Side-chain edits in a minibinder against antibiotic biosynthesis monooxygenase

The target was a bacterial antibiotic biosynthesis monooxygenase.

Target sequence: MHTAFIRIKVRTDSAESVAAAMRALVAPTLAEQGCHVYSFYRDLDDPSLFLCFEQWASRADLDTHGSTAHVQAFLRAFGPVIERWESNHATTLTNEYDSCNEP

Starting binder sequence: SGAESEAEREAVKAFRSEPFIEALRAILEAAKENNKGNPEILKLLEDAEKEFEEFVKELAEISEEDIEAAIEAVKEFEEKEEEATEKIRAAR

Predicted complex (target, then binder):
């Protein structure tokens, strides 16, 4: 299992266009080989800051995702309005059943 | 609220932009090409594409001055988009 946490800050005047495009990426990405989780979130304090949580069966599946035509189409259209892109790759520290035992 | 209404108007503006619609079409076409070997997923993507194109046509027929109708059309499309996403999530 390969996990990625992404933070994407865009131009404020493009926030709604990017939000709509990110919604459009979810279904195609979920259909990709090895995609387990692909979720976008919007920061509560900065509406032009987006977060993505991803889990893939392997690093190779994540690399293939980056090369897909739908990701490349998104980057061609919206890359110019992205001000900051931060990616953190991780392995699971705890299994998801431990998180289900919340107080 | 005023901020929520502004975001809704900006979303309408995005969906009336020809370059933006072409970008979404490219994403959908690429997704279909990537799934030619999976008939169930391909069918769901084709259904989603049909809903998207019907929405684009509907929005184009709404007067730019009728902002409330345009906002409603966008909200209805976003609900259908979420439904399509959940179908793909369940099928994969």
């Amino acid at each position: 299992m390969h996990t990625a946490f992404i933070r994407i800050k865009v131009r404020t005047d493009s926030a709604e266009s990017v939000a709509a495009a990110m919604r459009a990426l979810v279904a195609p990405t979920l259909a990709e080989q090895g995609c387990h989780v692909y979720s976008f979130y919007r920061d509560l304090d900065d509406p032009s800051l987006f977060l993505c949580f991803e889990q893939w069966a392997s690093r190779a599946d994540l690399d293939t995702h980056g090369s897909t035509a739908h990701v490349q189409a998104f980057l061609r259209a919206f890359g110019p309005v992205i001000e900051r892109w931060e990616s953190n790759h991780a392995t699971t520290l705890t299994n998801e059943y431990d998180s289900c035992n919340e107080p | 609220s005023g901020a929520e209404s502004e975001a809704e108007r900006e979303a309408v503006k995005a969906f009336r932009s020809e370059p933006f619609i072409e970008a979404l079409r490219a994403i959908l076409e690429a997704a279909k090409e990537n799934n030619k070997g999976n008939p169930e997923i391909l069918k769901l993507l084709e259904d989603a594409e049909k809903e998207f194109e019907e929405f684009v046509k509907e929005l184009a027929e709404i007067s730019e001055e009728d902002i409330e109708a345009a906002i409603e059309a966008v909200k209805e499309f976003e609900e259908k988009e979420e439904e399509a996403t959940e179908k793909i999530r369940a099928a994969r």

All structures and effects on binding described here were computed predictions, not laboratory measurements.

Round 1. Following the edit A to D at binder position 14, the predicted complex was less stable than with the template, meaning the best design so far, here the starting one. A14, in the binder's first helix, had rested against target S17. Aspartate kept that contact and added hydrogen bonds to the serine, including its backbone. Binder I88 also reached target L30, but binder F15 lost target A20. The new bonds probably did not repay that loss and the cost of partly removing a charge from water.

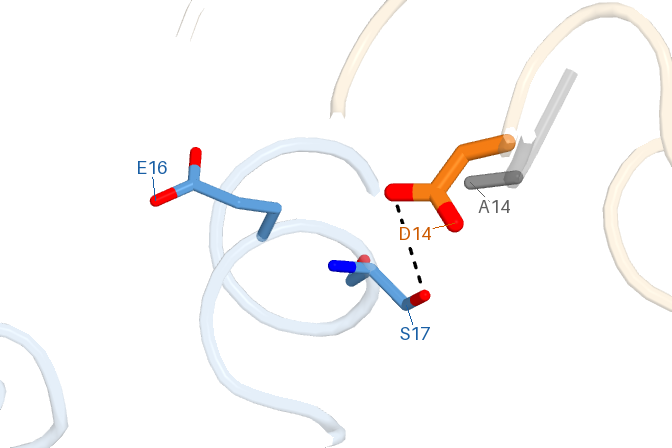
A to D at position 14 beside target E16 and S17, with the old side chain gray, the new one orange and target residues blue. Only one of the repeated predictions is pictured each time, with dashes for its possible hydrogen bonds; some don't hold up in repeat predictions, and the text doesn't count them.

Round 2. It seemed from the prediction that F to G at position 15 was highly unfavorable to binding. The ring of F15 had lain against target A20, and without it the binder could not be placed reliably. Glycine offers no side chain for packing and tends to loosen helices, so either effect may have contributed.

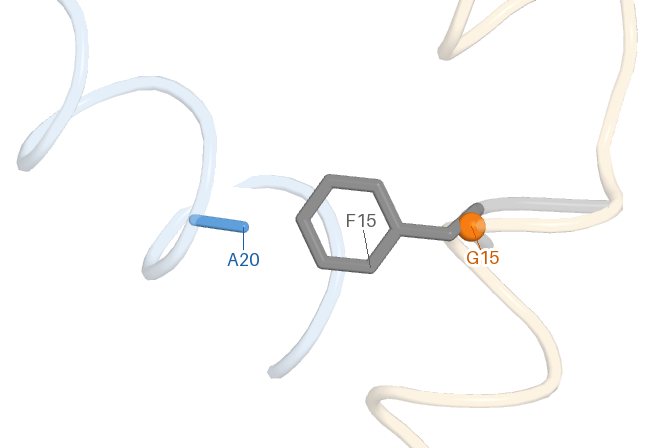
F to G at position 15, with target A20.

Round 3. Carrying T to E at position 85 and I to V at position 88, the modelled complex appeared less stable. In the binder's fourth helix, T85 had touched target V26 and A27, and I88 target A27 and A31. Glutamate kept V26 and formed a salt bridge with target R23, while valine met target L30 and A31. Neither still covered target A27, a plausible cause, although the two edits could not be judged separately.

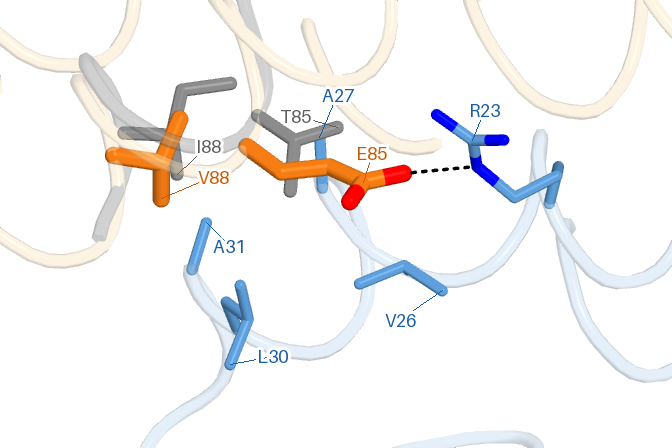
T to E at position 85 and I to V at position 88, with target R23, V26, A27, L30 and A31.

Round 4. Following A to K at position 7, the predicted complex was about equally stable, and the template was kept. This first-helix alanine had only grazed target E16. Lysine lay against that glutamate but also approached the positive charge of target R42, so attraction and repulsion may have cancelled.

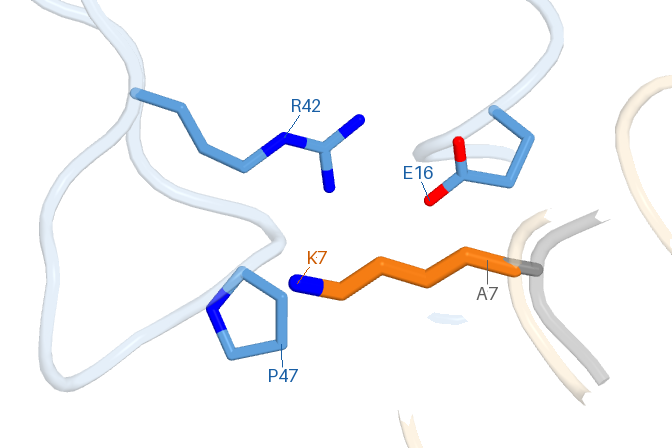
A to K at position 7, with target E16, R42 and P47.

Round 5. It seemed that E to D at position 82, when placed in the template, was favorable to predicted binding. E82, in the fourth helix, had made no lasting contact with the target, whereas aspartate formed a salt bridge with target R23. The charge was unchanged, so the shorter side chain presumably held it in a better place. This design became the template.

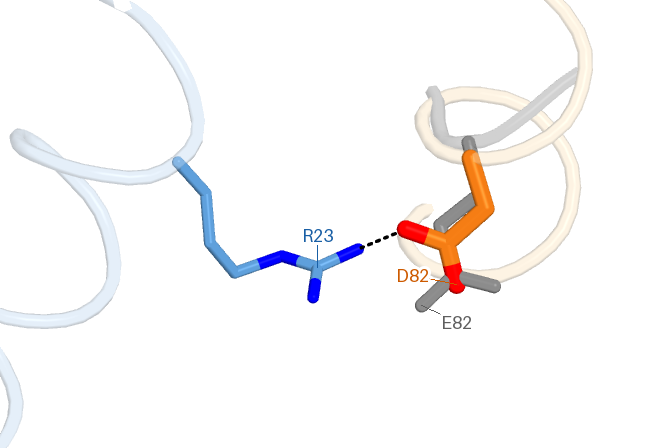
E to D at position 82, with target R23.

Round 6. Carrying R to G at position 92, the modelled complex appeared about as stable as before. The binder's terminal arginine had touched target L30 and hydrogen-bonded to the backbone of target C35, while glycine held no persistent contact. Interactions at a mobile chain end may be worth little. The template retained R92.

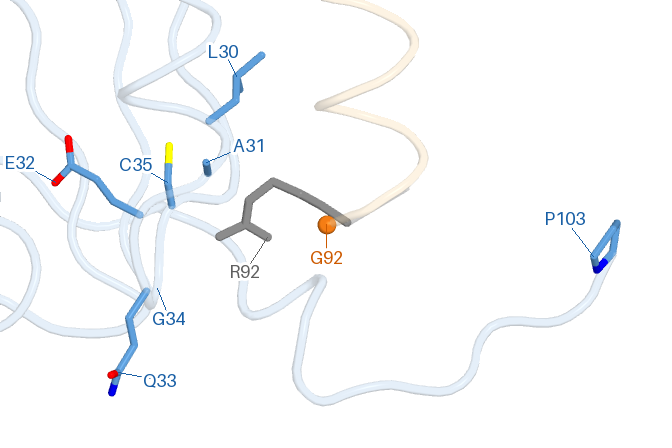
R to G at position 92, with target residues including L30, A31 and C35.

Round 7. Following E to H at position 78, predicted stability was essentially unchanged, and the edit was not kept. Both residues lay against target R23 from the fourth helix and made a backbone hydrogen bond to it. A backbone bond needs no particular side chain, which may explain the tolerance.

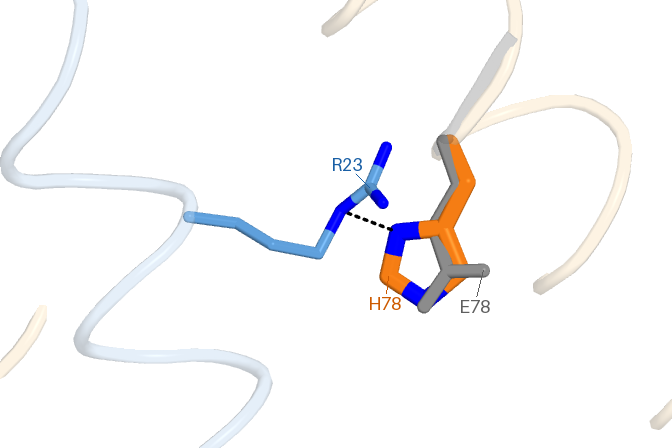
E to H at position 78, with target R23.

Round 8. In the prediction, A to H at position 31 seemed strongly unfavorable to binding. Binder A31, in the second helix, had sat against target P28, and histidine left no dependable model of the complex. A space suited to a methyl group probably could not hold a ring.

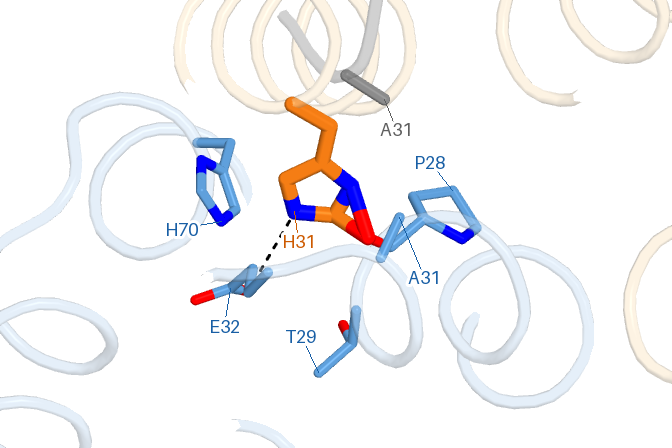
A to H at position 31, with target P28, T29, A31, E32 and H70.

Round 9. Carrying A to L at position 30, the computed complex appeared far less stable. Binder A30 had fitted against target A69 and H70, but with leucine the binder's placement became uncertain. As at the neighboring position, the surfaces apparently came too close for added bulk, even of a hydrophobic kind.

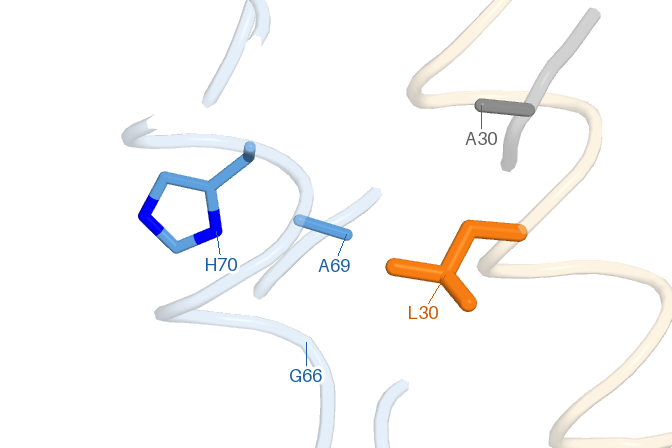
A to L at position 30, with target G66, A69 and H70.

Round 10. Following I to Y at position 27, the predicted complex was much less stable. In the template, this second-helix isoleucine nestled against target L25 and H70. Tyrosine gave no trustworthy arrangement to inspect, but its long, rigid ring and polar tip likely suited that enclosed site poorly.

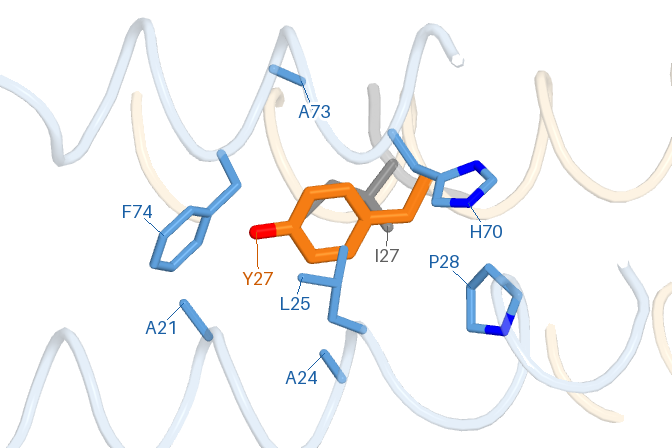
I to Y at position 27, with target residues including L25, H70, A73 and F74.

Round 11. It seemed that I to L at position 27 and A to F at position 31, placed together in the template, were very unfavorable to predicted binding. The original residues had met target L25 and H70, and target P28, respectively, and the variant found no convincing fit. Round 8 made bulk at position 31 the likelier culprit, but leucine at position 27 was not tested alone.

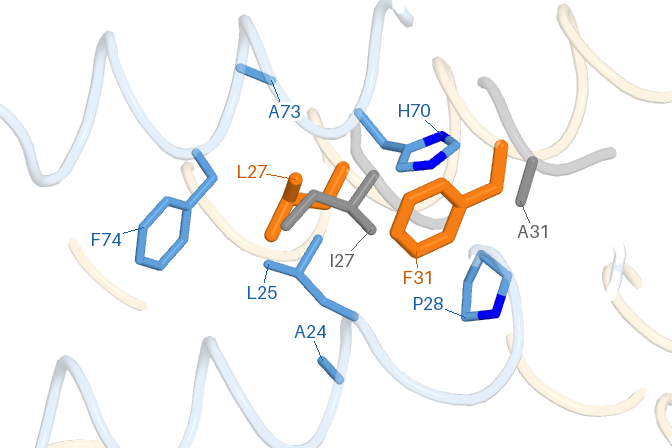
I to L at position 27 and A to F at position 31, with target residues including L25, P28 and H70.

Round 12. Carrying E to Q at position 81, the modelled complex appeared less stable. E81, in the fourth helix, had both lain along target R23 and formed a salt bridge with it. Glutamine merely brushed target A20, R23 and A24. Since the two side chains are similar in size, the lost charge was the probable cause.

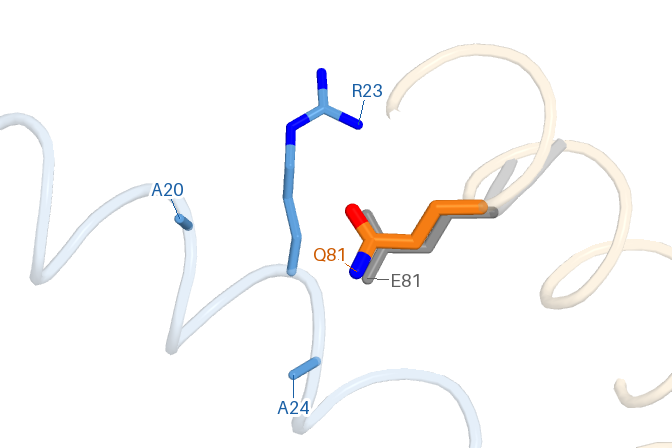
E to Q at position 81, with target A20, R23 and A24.

Round 13. Following F to V at position 20, the predicted complex was far more stable. Binder F20, in the second helix, had contacted target S17, A20, A21 and F78, whereas valine touched only S17. However, binder L24 now reached target A20, and binder I27 reached target A21. The large ring may have propped the helix away from the target, so that trimming it let its neighbors settle. V20 joined D82 in the template.

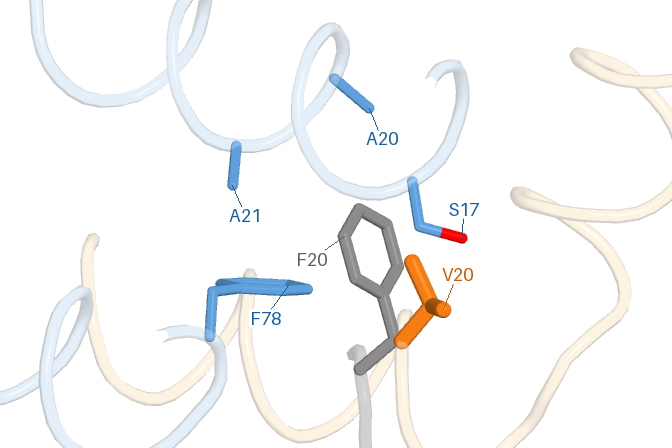
F to V at position 20, with target S17, A20, A21 and F78.

Round 14. Placed in the new template, I to H at position 27 seemed highly unfavorable to predicted binding. Isoleucine had been surrounded by target A21, A24, A73 and F74, all nonpolar, and histidine yielded no reliable bound structure. Together with round 10, this suggested that the site rejected rings bearing polar groups.

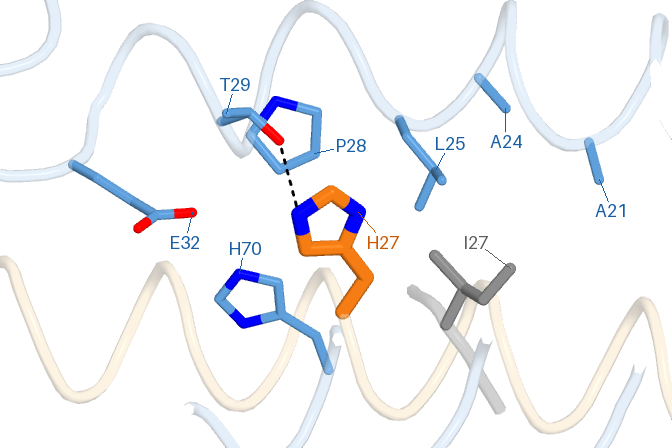
I to H at position 27, with target residues including A21, A24, L25 and H70.

Round 15. Carrying L to I at position 24, the modelled complex appeared about as stable as with the template. This second-helix residue kept target A20 and exchanged target A21 for A24. Binder I27 gained target L25 but lost A21 and A73, and binder T85 lost target A27. Moving the side chain's branch point apparently rearranged the packing without net benefit, and the template stayed as it was.

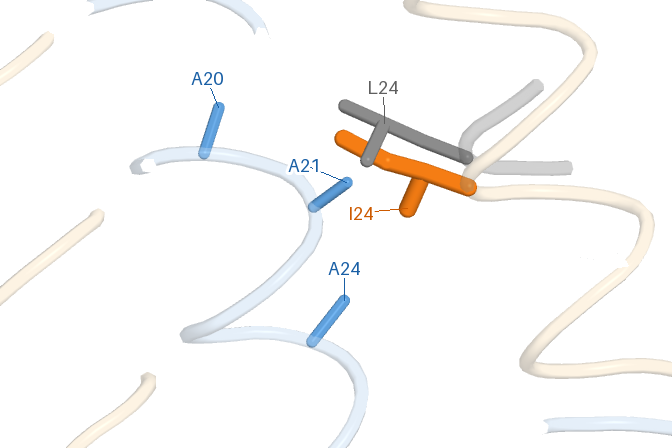
L to I at position 24, with target A20, A21 and A24.

Round 16. Following F to Y at position 15, the predicted complex was about equally stable, so F15 stayed. Either ring rested on target A20, and a new salt bridge between binder E78 and target R23 brought no evident gain. Set beside the glycine of round 2, this suggested that the ring's bulk mattered and an added hydroxyl did not.

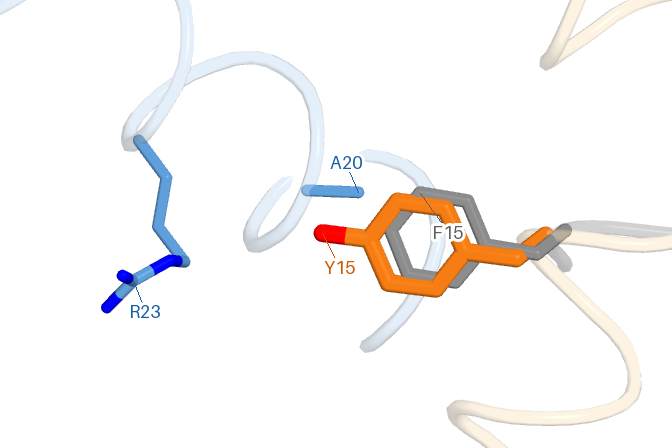
F to Y at position 15, with target A20 and R23.

Round 17. It seemed that A to S at position 7 was inconsequential for predicted binding, and it was not carried forward. Serine replaced a glancing contact with target E16 by a hydrogen bond. At the edge of an interface, such a bond probably just substitutes for one to water.

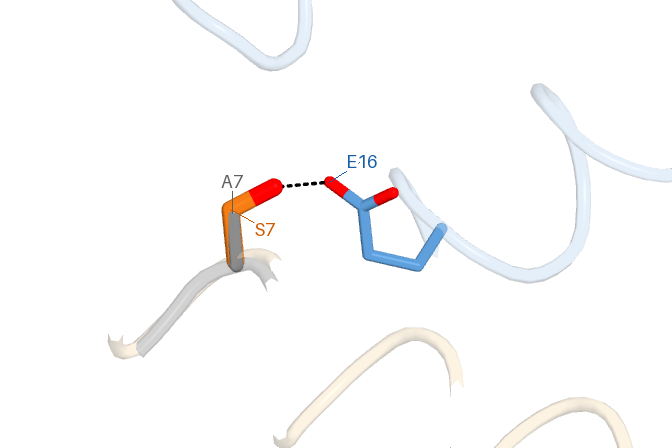
A to S at position 7, with target E16.

Round 18. Carrying E to D at position 81, the computed complex appeared far less stable. Aspartate preserved the salt bridge with target R23 but no longer lay along that side chain. Binder I88 lost target A31, while binder N34 gained a hydrogen bond to target H70. With round 12, this implied a need for glutamate's length as well as its charge, though the contacts did not fully explain so large a drop.

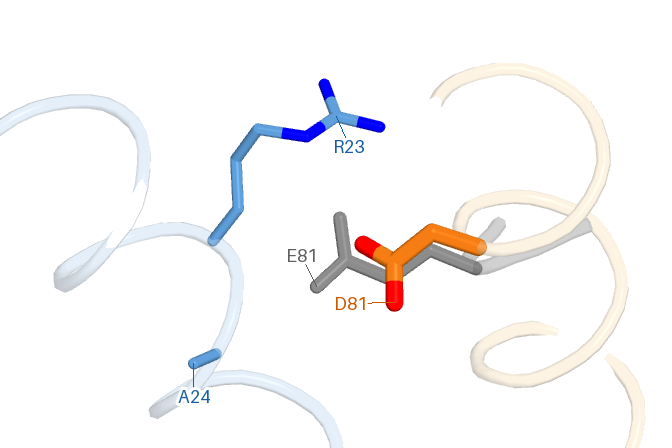
E to D at position 81, with target R23 and A24.

Round 19. Following L to I at position 24 and L to F at position 45, the predicted complex was more stable, and both edits were kept. L45, in the third helix, had had no consistent partner on the target, but phenylalanine reached target A27, P28 and A31. Binder residue 24 moved from target A20 and A21 to A24, and binder I27 gained target L25 while losing A21, A73 and F74. Because the edit at position 24 had been neutral alone, the gain probably came from the new ring covering a nonpolar patch, although the two edits may have cooperated.

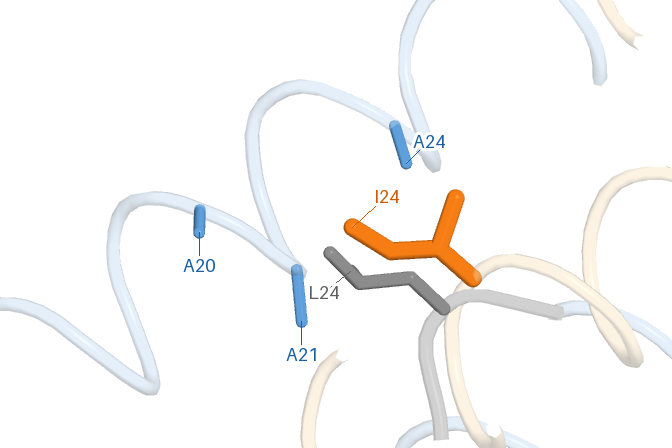
L to I at position 24, with target A20, A21 and A24.

The best design overall came from round 19 and was predicted to bind far better than the start. It combined F to V at position 20, L to I at position 24, L to F at position 45 and E to D at position 82.

Final binder sequence: SGAESEAEREAVKAFRSEPVIEAIRAILEAAKENNKGNPEILKLFEDAEKEFEEFVKELAEISEEDIEAAIEAVKEFEEKEDEATEKIRAAR

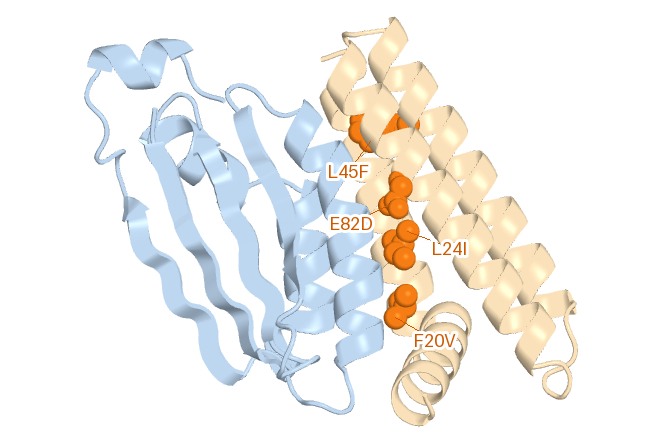
The whole final complex, with the target pale blue, the binder pale orange and side chains that differ from the start as orange spheres.

Against this target, the predictions favored a close nonpolar fit to its alanine-rich helices. On the binder's second helix, that meant valine rather than phenylalanine at position 20, leucine or isoleucine at 24, isoleucine at 27, and alanines at 30 and 31. Aromatic rings were favored on the flanking helices, at position 15 over target A20 and, alongside I24, at position 45 over target A27, P28 and A31. Keeping binder T85 and I88 together maintained further cover of target A27.

The main polar anchor was target R23, for which the predictions preferred glutamate at binder position 81 and aspartate at 82. Binder positions 7, 78 and 92 tolerated the edits tried. The predictions argued against added bulk at 30 or 31, polar rings at 27, glycine at 15, aspartate at 14, and a shorter or neutral side chain at 81.